The target was a DUF1499 domain-containing protein from a marine sediment metagenome.

Target sequence: MKYNTTLKEAKLKILDIIKSLKRTIIINETENYIHAEVRTRTFKFVDDVEFYFDDTEKIIHFRSAARVGWSDMGVNRKRMKNIRKLYLM

Starting nanobody, numbered sequentially like the target: QVQLVESGGGLVQPGGSLRLSCAASGFTVSSLDMYWVRQAPGKGPEWLSHMSSGSGSTKYTDSVKGRFTISRDNAKNTLYLQMNSLKPDDTAVYYCVALEDTPNLDDYWGQGTQVTVSS

Here is the predicted structure of the unmutated complex.
Amino acid sequence: MKYNTTLKEAKLKILDIIKSLKRTIIINETENYIHAEVRTRTFKFVDDVEFYFDDTEKIIHFRSAARVGWSDMGVNRKRMKNIRKLYLM
Amino acid sequence: QVQLVESGGGLVQPGGSLRLSCAASGFTVSSLDMYWVRQAPGKGPEWLSHMSSGSGSTKYTDSVKGRFTISRDNAKNTLYLQMNSLKPDDTAVYYCVALEDTPNLDDYWGQGTQVTVSS
Repeated sequence: MKYNTTLKEAKLKILDIIKSLKRTIIINETENYIHAEVRTRTFKFVDDVEFYFDDTEKIIHFRSAARVGWSDMGVNRKRMKNIRKLYLM
Repeated sequence: QVQLVESGGGLVQPGGSLRLSCAASGFTVSSLDMYWVRQAPGKGPEWLSHMSSGSGSTKYTDSVKGRFTISRDNAKNTLYLQMNSLKPDDTAVYYCVALEDTPNLDDYWGQGTQVTVSS
């Protein structure tokens, strides 16, 4: 996911999107990295959502996966698509 | 309010069959993406099968393909999972899941039904 702003501005935009999502908690952030947890409505399962900002290439690398990984029938992929849509608005 | 109630679990011998039901209320079962998910002890969730909203297109994970069949009965507002050729590795709590097509991917889960495959 490309950005055309400063690293700080791009990161703030991602943080605002994450804060708008239900049951999503920021776990860790650094200058160029964000880690959040997304929990199910019943709090039984946790997915990790990670963003890495490559400010040299102006690229946001985005990851969404279950903690104990295997097929999720495209749910994490759909989450990535939704976050991308929100970012480009 | 959306509610999902699974039933039909139990103890079954290897090679046996079981049909799980998921009674939906508060929405029409064809209006949301529906899934079956299982969790074995000490493991993470495994999303087994998907039935798309509207068309009812189906997908399965490799571990159950050819053995499990997802279906729905719109008149009863119920989702089913027919499980054949059961193996001990299929032992888990099975959940019915509905996902709203919103940016938040709002999810609704039943309480789960235990399936135990043992001789």

All structures, and all judgments of whether binding rose, fell or held, were computed rather than measured.

The first step paired Asn104Arg with Tyr108Asp in the binder's CDR3. Asn104 had rested against the target's Leu21 and Lys22, hydrogen-bonding to the Lys22 backbone, while Tyr108 lay against target Arg41. The predicted outcome was a loss of affinity. No reliable pose emerged, and neither swap could be blamed individually.

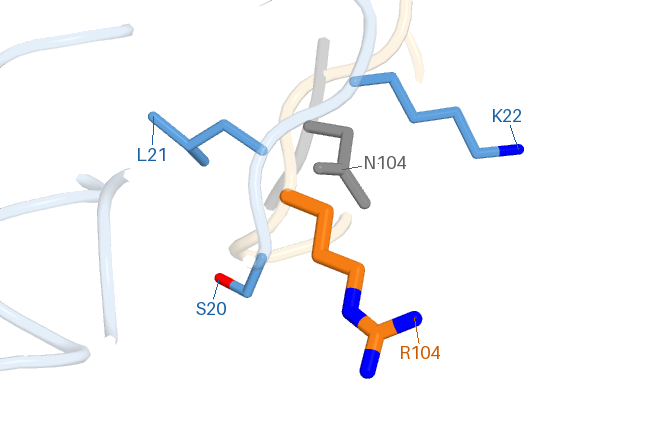
Asn104Arg beside target Ser20, Leu21 and Lys22, with the old side chain gray, the new one orange and target residues blue. These views use one predicted model apiece and draw its polar contacts as dashes; only those that persist from model to model count as bonds in the text.

The second step combined Ser30Ile, at a CDR1 position without steady target contact, with Asp107Phe in CDR3. Asp107 had formed a salt bridge with target Arg23, touched Thr40 and made backbone hydrogen bonds with Arg41. For binding, the pair was predicted to be detrimental. The complex could not be modelled confidently, possibly because phenylalanine had no charge to offer the arginines.

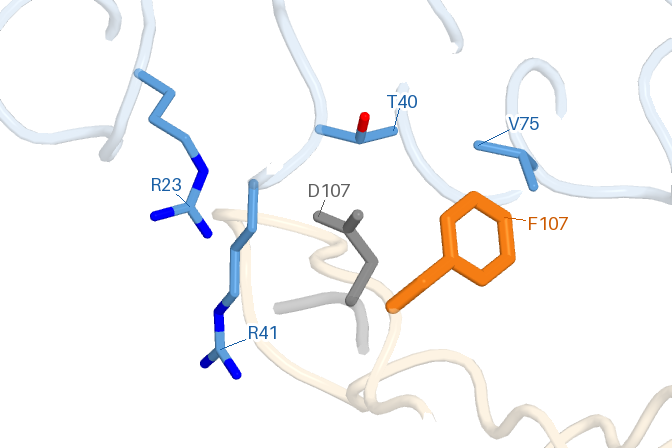
Asp107Phe with target Arg23, Thr40 and Arg41.

Pro103Leu came next, at a CDR3 proline that only grazed target Leu21, Asn82 and Leu86. Its computed effect on binding was roughly neutral, and it was not kept. Leucine packed against those residues and Ile83, and made a backbone hydrogen bond to target Arg79. Framework contacts were both lost and gained, perhaps cancelling any benefit.

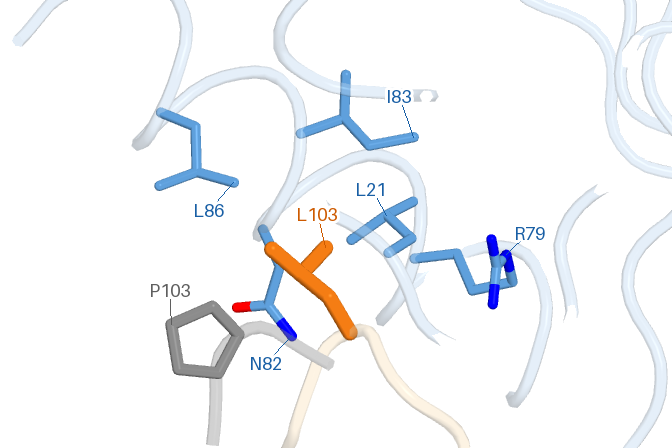
Pro103Leu with target Leu21, Arg79, Asn82, Ile83 and Leu86.

The same lightly engaged proline then underwent Pro103Ile. This variant was modelled as affinity-reducing. It gave no dependable pose; isoleucine branches closer to the backbone than leucine and may have suited the loop less well.

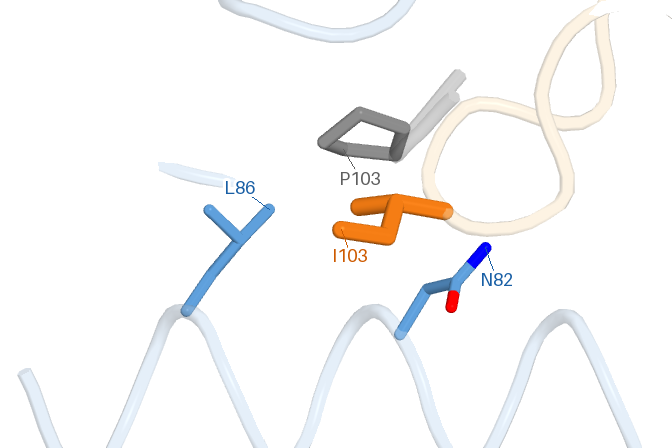
Pro103Ile laid onto the earlier design's pose, near target Asn82 and Leu86.

The fifth step applied Asp107Phe alone, replacing the partner of target Arg23, Thr40 and Arg41. Recognition of the target was expected to deteriorate. Again the pose was uncertain, so this swap was enough to do harm without Ser30Ile.

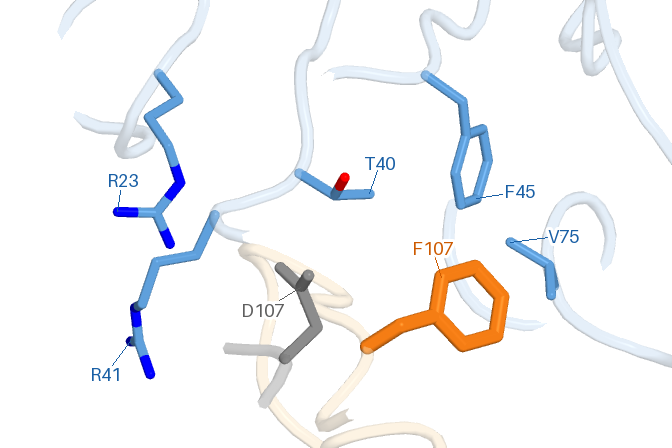
Asp107Phe with target Arg23, Thr40, Arg41 and Phe45.

Asp107Phe was then joined by Val29Leu, at a CDR1 residue with no lasting target contact. The prediction was a loss of affinity. No convincing complex formed, and the CDR1 swap evidently did not make up for the missing aspartate.

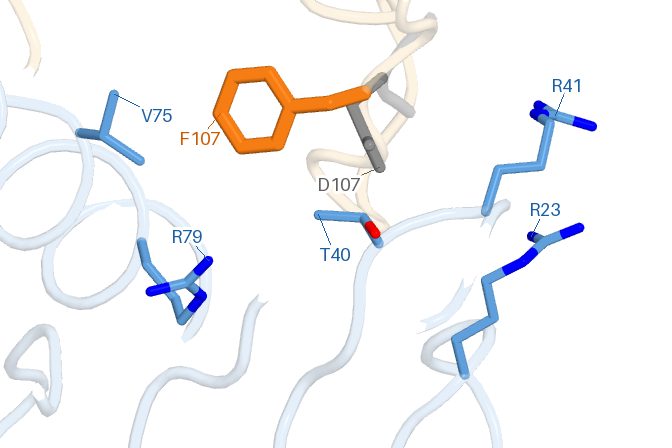
Asp107Phe with target Arg23, Thr40, Arg41 and Arg79.

Asp107Met put a flexible, uncharged side chain in place of the salt bridge to target Arg23. The swap was computed to be detrimental to binding. It too lacked a reliable pose, suggesting that lost charge, more than aromatic bulk, was the difficulty.

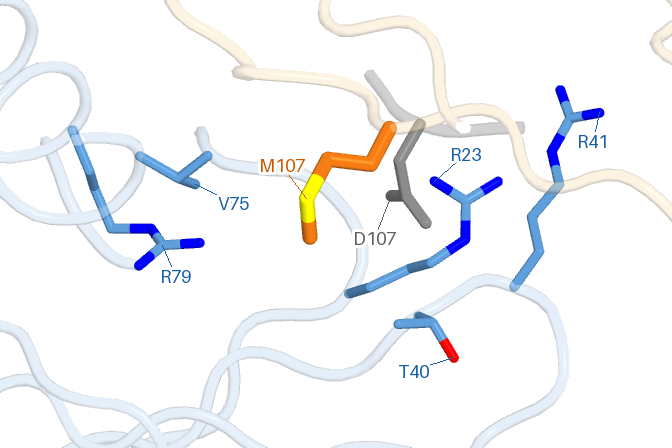
Asp107Met with target Arg23, Thr40 and Arg41.

The eighth step combined Pro103Leu with Leu105Pro. Pro103 had skimmed the target, whereas Leu105 had packed against its Lys78 and Arg79. The predicted effect on binding was strongly favorable, and this design became the current lead. Leu103 lay against the target helix at Asn82, Lys85 and Leu86, while Pro105 only brushed Lys22 and Asn82. Binder Asn104 added hydrogen bonds to target Ser20 and Lys22, and Glu100 replaced Asp106 in a salt bridge to Lys22. Since Pro103Leu alone had been neutral, Pro105 probably helped by shaping the loop, perhaps in concert with the leucine.

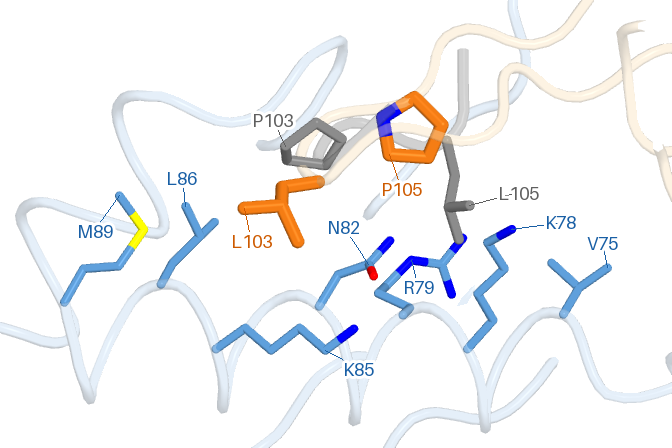
Pro103Leu and Leu105Pro with target Lys78, Arg79, Asn82, Lys85 and Leu86.

Asn104Arg was then made in the current lead, where the asparagine hydrogen-bonded to the backbone of target Ser20 and Lys22 and touched Leu21 and Lys22. The variant was modelled as affinity-enhancing and became the current lead. Arginine hydrogen-bonded to target Ser20 and packed against Ser20, Leu21 and Leu86, although binder Glu100 lost its salt bridge. A long side chain with a polar tip apparently suited this partly hydrophobic patch. The first step's result may therefore have reflected Tyr108Asp or the earlier loop.

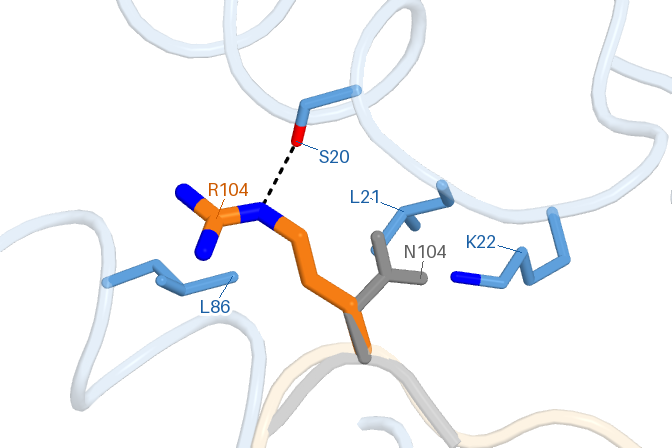
Asn104Arg with target Ser20, Leu21, Lys22 and Leu86.

The tenth step paired Thr102Asp with Leu103Pro. Thr102 had made a backbone hydrogen bond to target Asn82, and Leu103 had covered Asn82, Lys85 and Leu86. Recognition was expected to deteriorate sharply. Both new residues merely grazed Asn82, so the loop had probably lost much of its hold on the helix, despite binder Asp106 regaining its salt bridge to target Lys22.

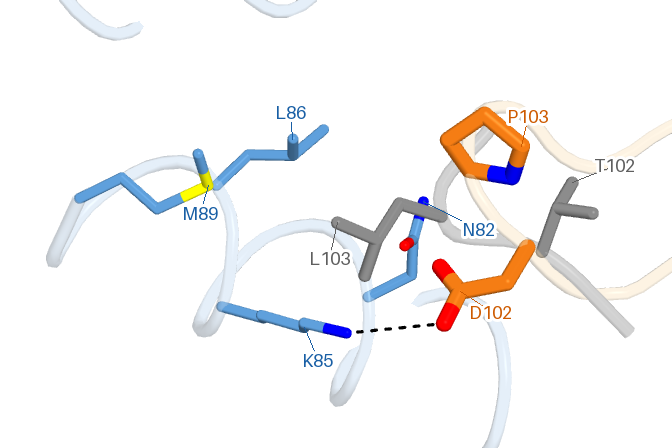
Thr102Asp and Leu103Pro with target Asn82, Lys85 and Leu86.

Pro105Tyr and Asp106Glu followed. Pro105 had made little contact, while Asp106 touched target Lys22 and formed salt bridges with Arg23 and Arg41. The predicted outcome was a large loss of affinity. Tyrosine hydrogen-bonded to target Arg79, and glutamate kept both bridges and added one to Lys22. These contacts did not explain the decline, which may have come from losing proline's constraint on the loop.

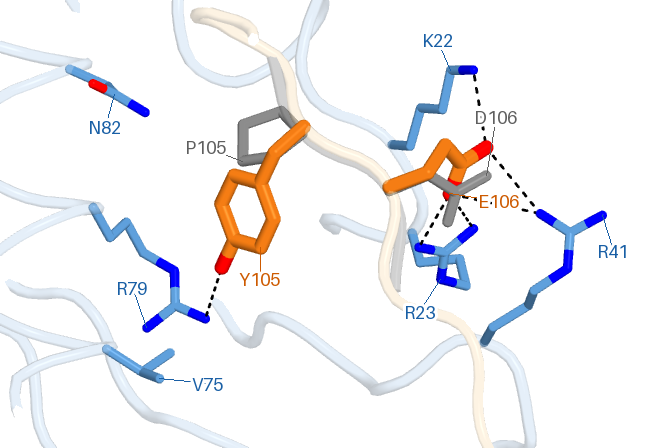
Pro105Tyr and Asp106Glu with target Lys22, Arg23, Arg41 and Arg79.

Arg104Met replaced the residue that hydrogen-bonded to target Ser20 and lay across Leu21 and Leu86. For binding, it was predicted to be detrimental. Methionine still touched Ser20 and Leu21 but lost the hydrogen bond and Leu86, suggesting that hydrophobic packing alone was insufficient.

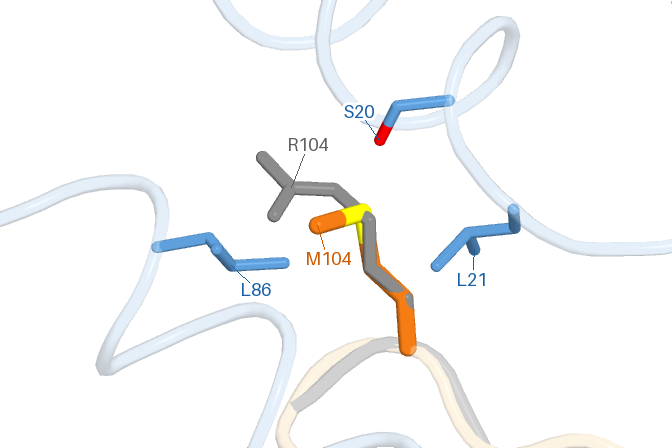
Arg104Met with target Ser20, Leu21 and Leu86.

The thirteenth step combined Leu103Pro and Asp107Leu, at residues contacting the target's Asn82–Leu86 stretch and its Arg23, Thr40 and Arg41, respectively. The computed effect on binding was severely detrimental. No trustworthy pose remained, plausibly because helix packing and a salt bridge were removed together.

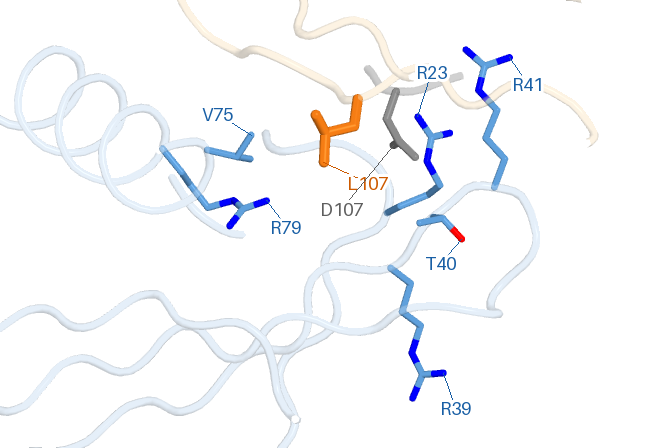
Asp107Leu with target Arg23, Arg39, Thr40 and Arg41.

Leu103Ile changed only the branching of the side chain facing target Asn82, Lys85 and Leu86. The variant was modelled as affinity-reducing. Isoleucine touched the same residues, so the contacts offered no explanation, but the result echoed the fourth step and pointed to a preference for leucine's shape.

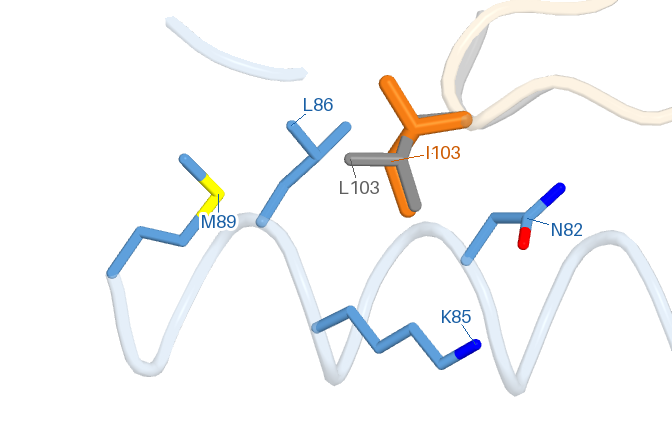
Leu103Ile with target Asn82, Lys85 and Leu86.

Asp101Tyr and Pro105Leu were tried together. Asp101, in CDR3, had formed a salt bridge with target Lys78, and Pro105 had brushed Lys22 and Asn82. Recognition was expected to worsen greatly. Tyrosine only packed against Lys78, and leucine met target Arg79 and Asn82. Meanwhile binder Leu103 lost target Asn82, and Arg104 lost Leu21 and its Ser20 hydrogen bond. The loop had apparently shifted, though either swap could have been responsible.

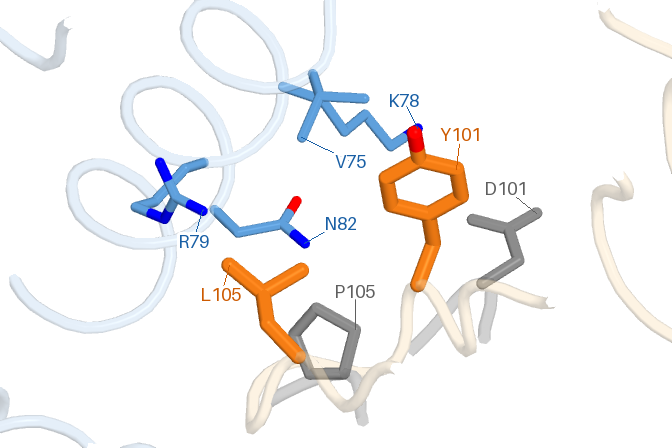
Asp101Tyr and Pro105Leu with target Lys78, Arg79 and Asn82.

The sixteenth step paired Asp33Asn in CDR1 with Pro105Arg. In the current lead, Asp33 made only marginal contact with target Lys78, as Pro105 did with Lys22 and Asn82. A large loss of affinity was predicted. The pose was unresolved; both swaps made the binder more positive near a basic target surface, and the loop also lost its proline.

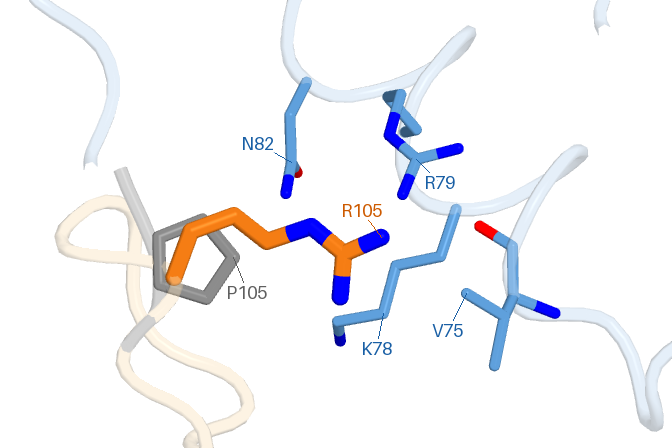
Pro105Arg laid onto the earlier design's pose, near target Lys78, Arg79 and Asn82.

Arg104Tyr and Tyr108Ser altered the residues lying against target Ser20, Leu21 and Leu86 and against Arg41, respectively. The pair was computed to be highly detrimental to binding. Tyr104 retained Ser20 and Leu86 but lost Leu21 and the hydrogen bond. Ser108 scarcely reached Arg41, and binder Asp107 lost a backbone hydrogen bond to it, so both sites may have contributed.

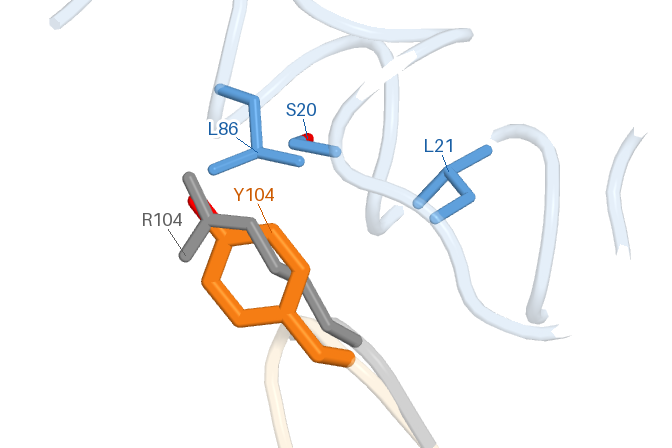
Arg104Tyr with target Ser20, Leu21 and Leu86.

Arg104Val was then combined with Asp107Lys, replacing the hydrogen-bond partner of target Ser20 and the salt-bridge partner of Arg23. The predicted effect on binding was strongly unfavorable. No credible pose was found. Valine was probably too short to span arginine's contacts, and lysine would have brought positive charge to the target's arginines.

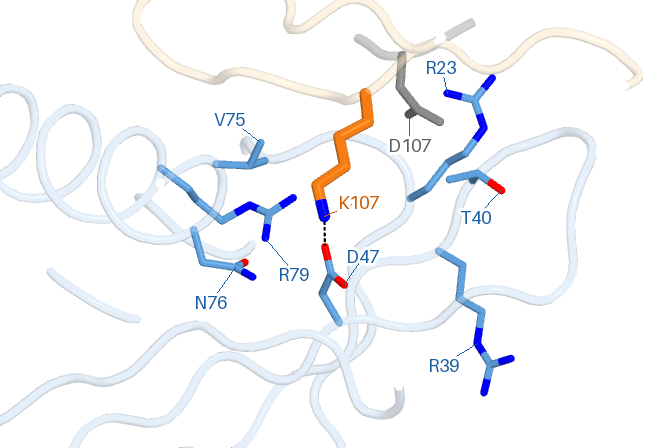
Asp107Lys with target Arg23, Arg39, Thr40 and Arg79.

The best design overall came from the ninth step and carried Pro103Leu, Asn104Arg and Leu105Pro. It was predicted to bind far better than the starting nanobody, with moderate confidence in the modelled interface.

Final sequence: QVQLVESGGGLVQPGGSLRLSCAASGFTVSSLDMYWVRQAPGKGPEWLSHMSSGSGSTKYTDSVKGRFTISRDNAKNTLYLQMNSLKPDDTAVYYCVALEDTLRPDDYWGQGTQVTVSS

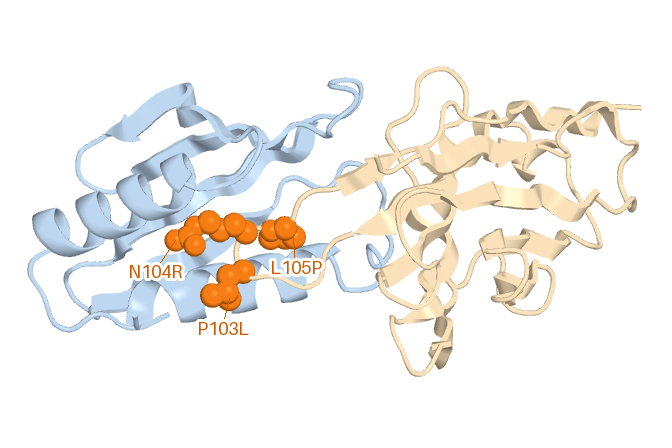
The whole final complex, with the target pale blue, the binder pale orange and the side chains that differ from the start as orange spheres.

The predictions favored a CDR3 that offered acidic side chains to the target's basic ones: Asp107 to Arg23, Asp106 to Arg23 and Arg41, and Asp101 to Lys78. Only Asp107 was swapped alone, and every hydrophobic or positive replacement there fared worse. They also favored leucine at 103 against the target's Asn82–Leu86 helix surface, a long hydrogen-bonding arginine at 104 across Ser20, Leu21 and Leu86, and proline at 105, probably for loop shape. Binder Tyr108 lay against target Arg41, and both designs that replaced it declined, though each carried another swap. Outside CDR3, binder Tyr35, Trp47 and His50 gathered around target Met73, and Gln39, Pro45 and Trp109 around target Phe45; these positions went untested. The predictions argued against removing the CDR3 acids, placing isoleucine at 103, giving up the arginine at 104, or trading Pro105 for a larger residue, even one that made more contacts.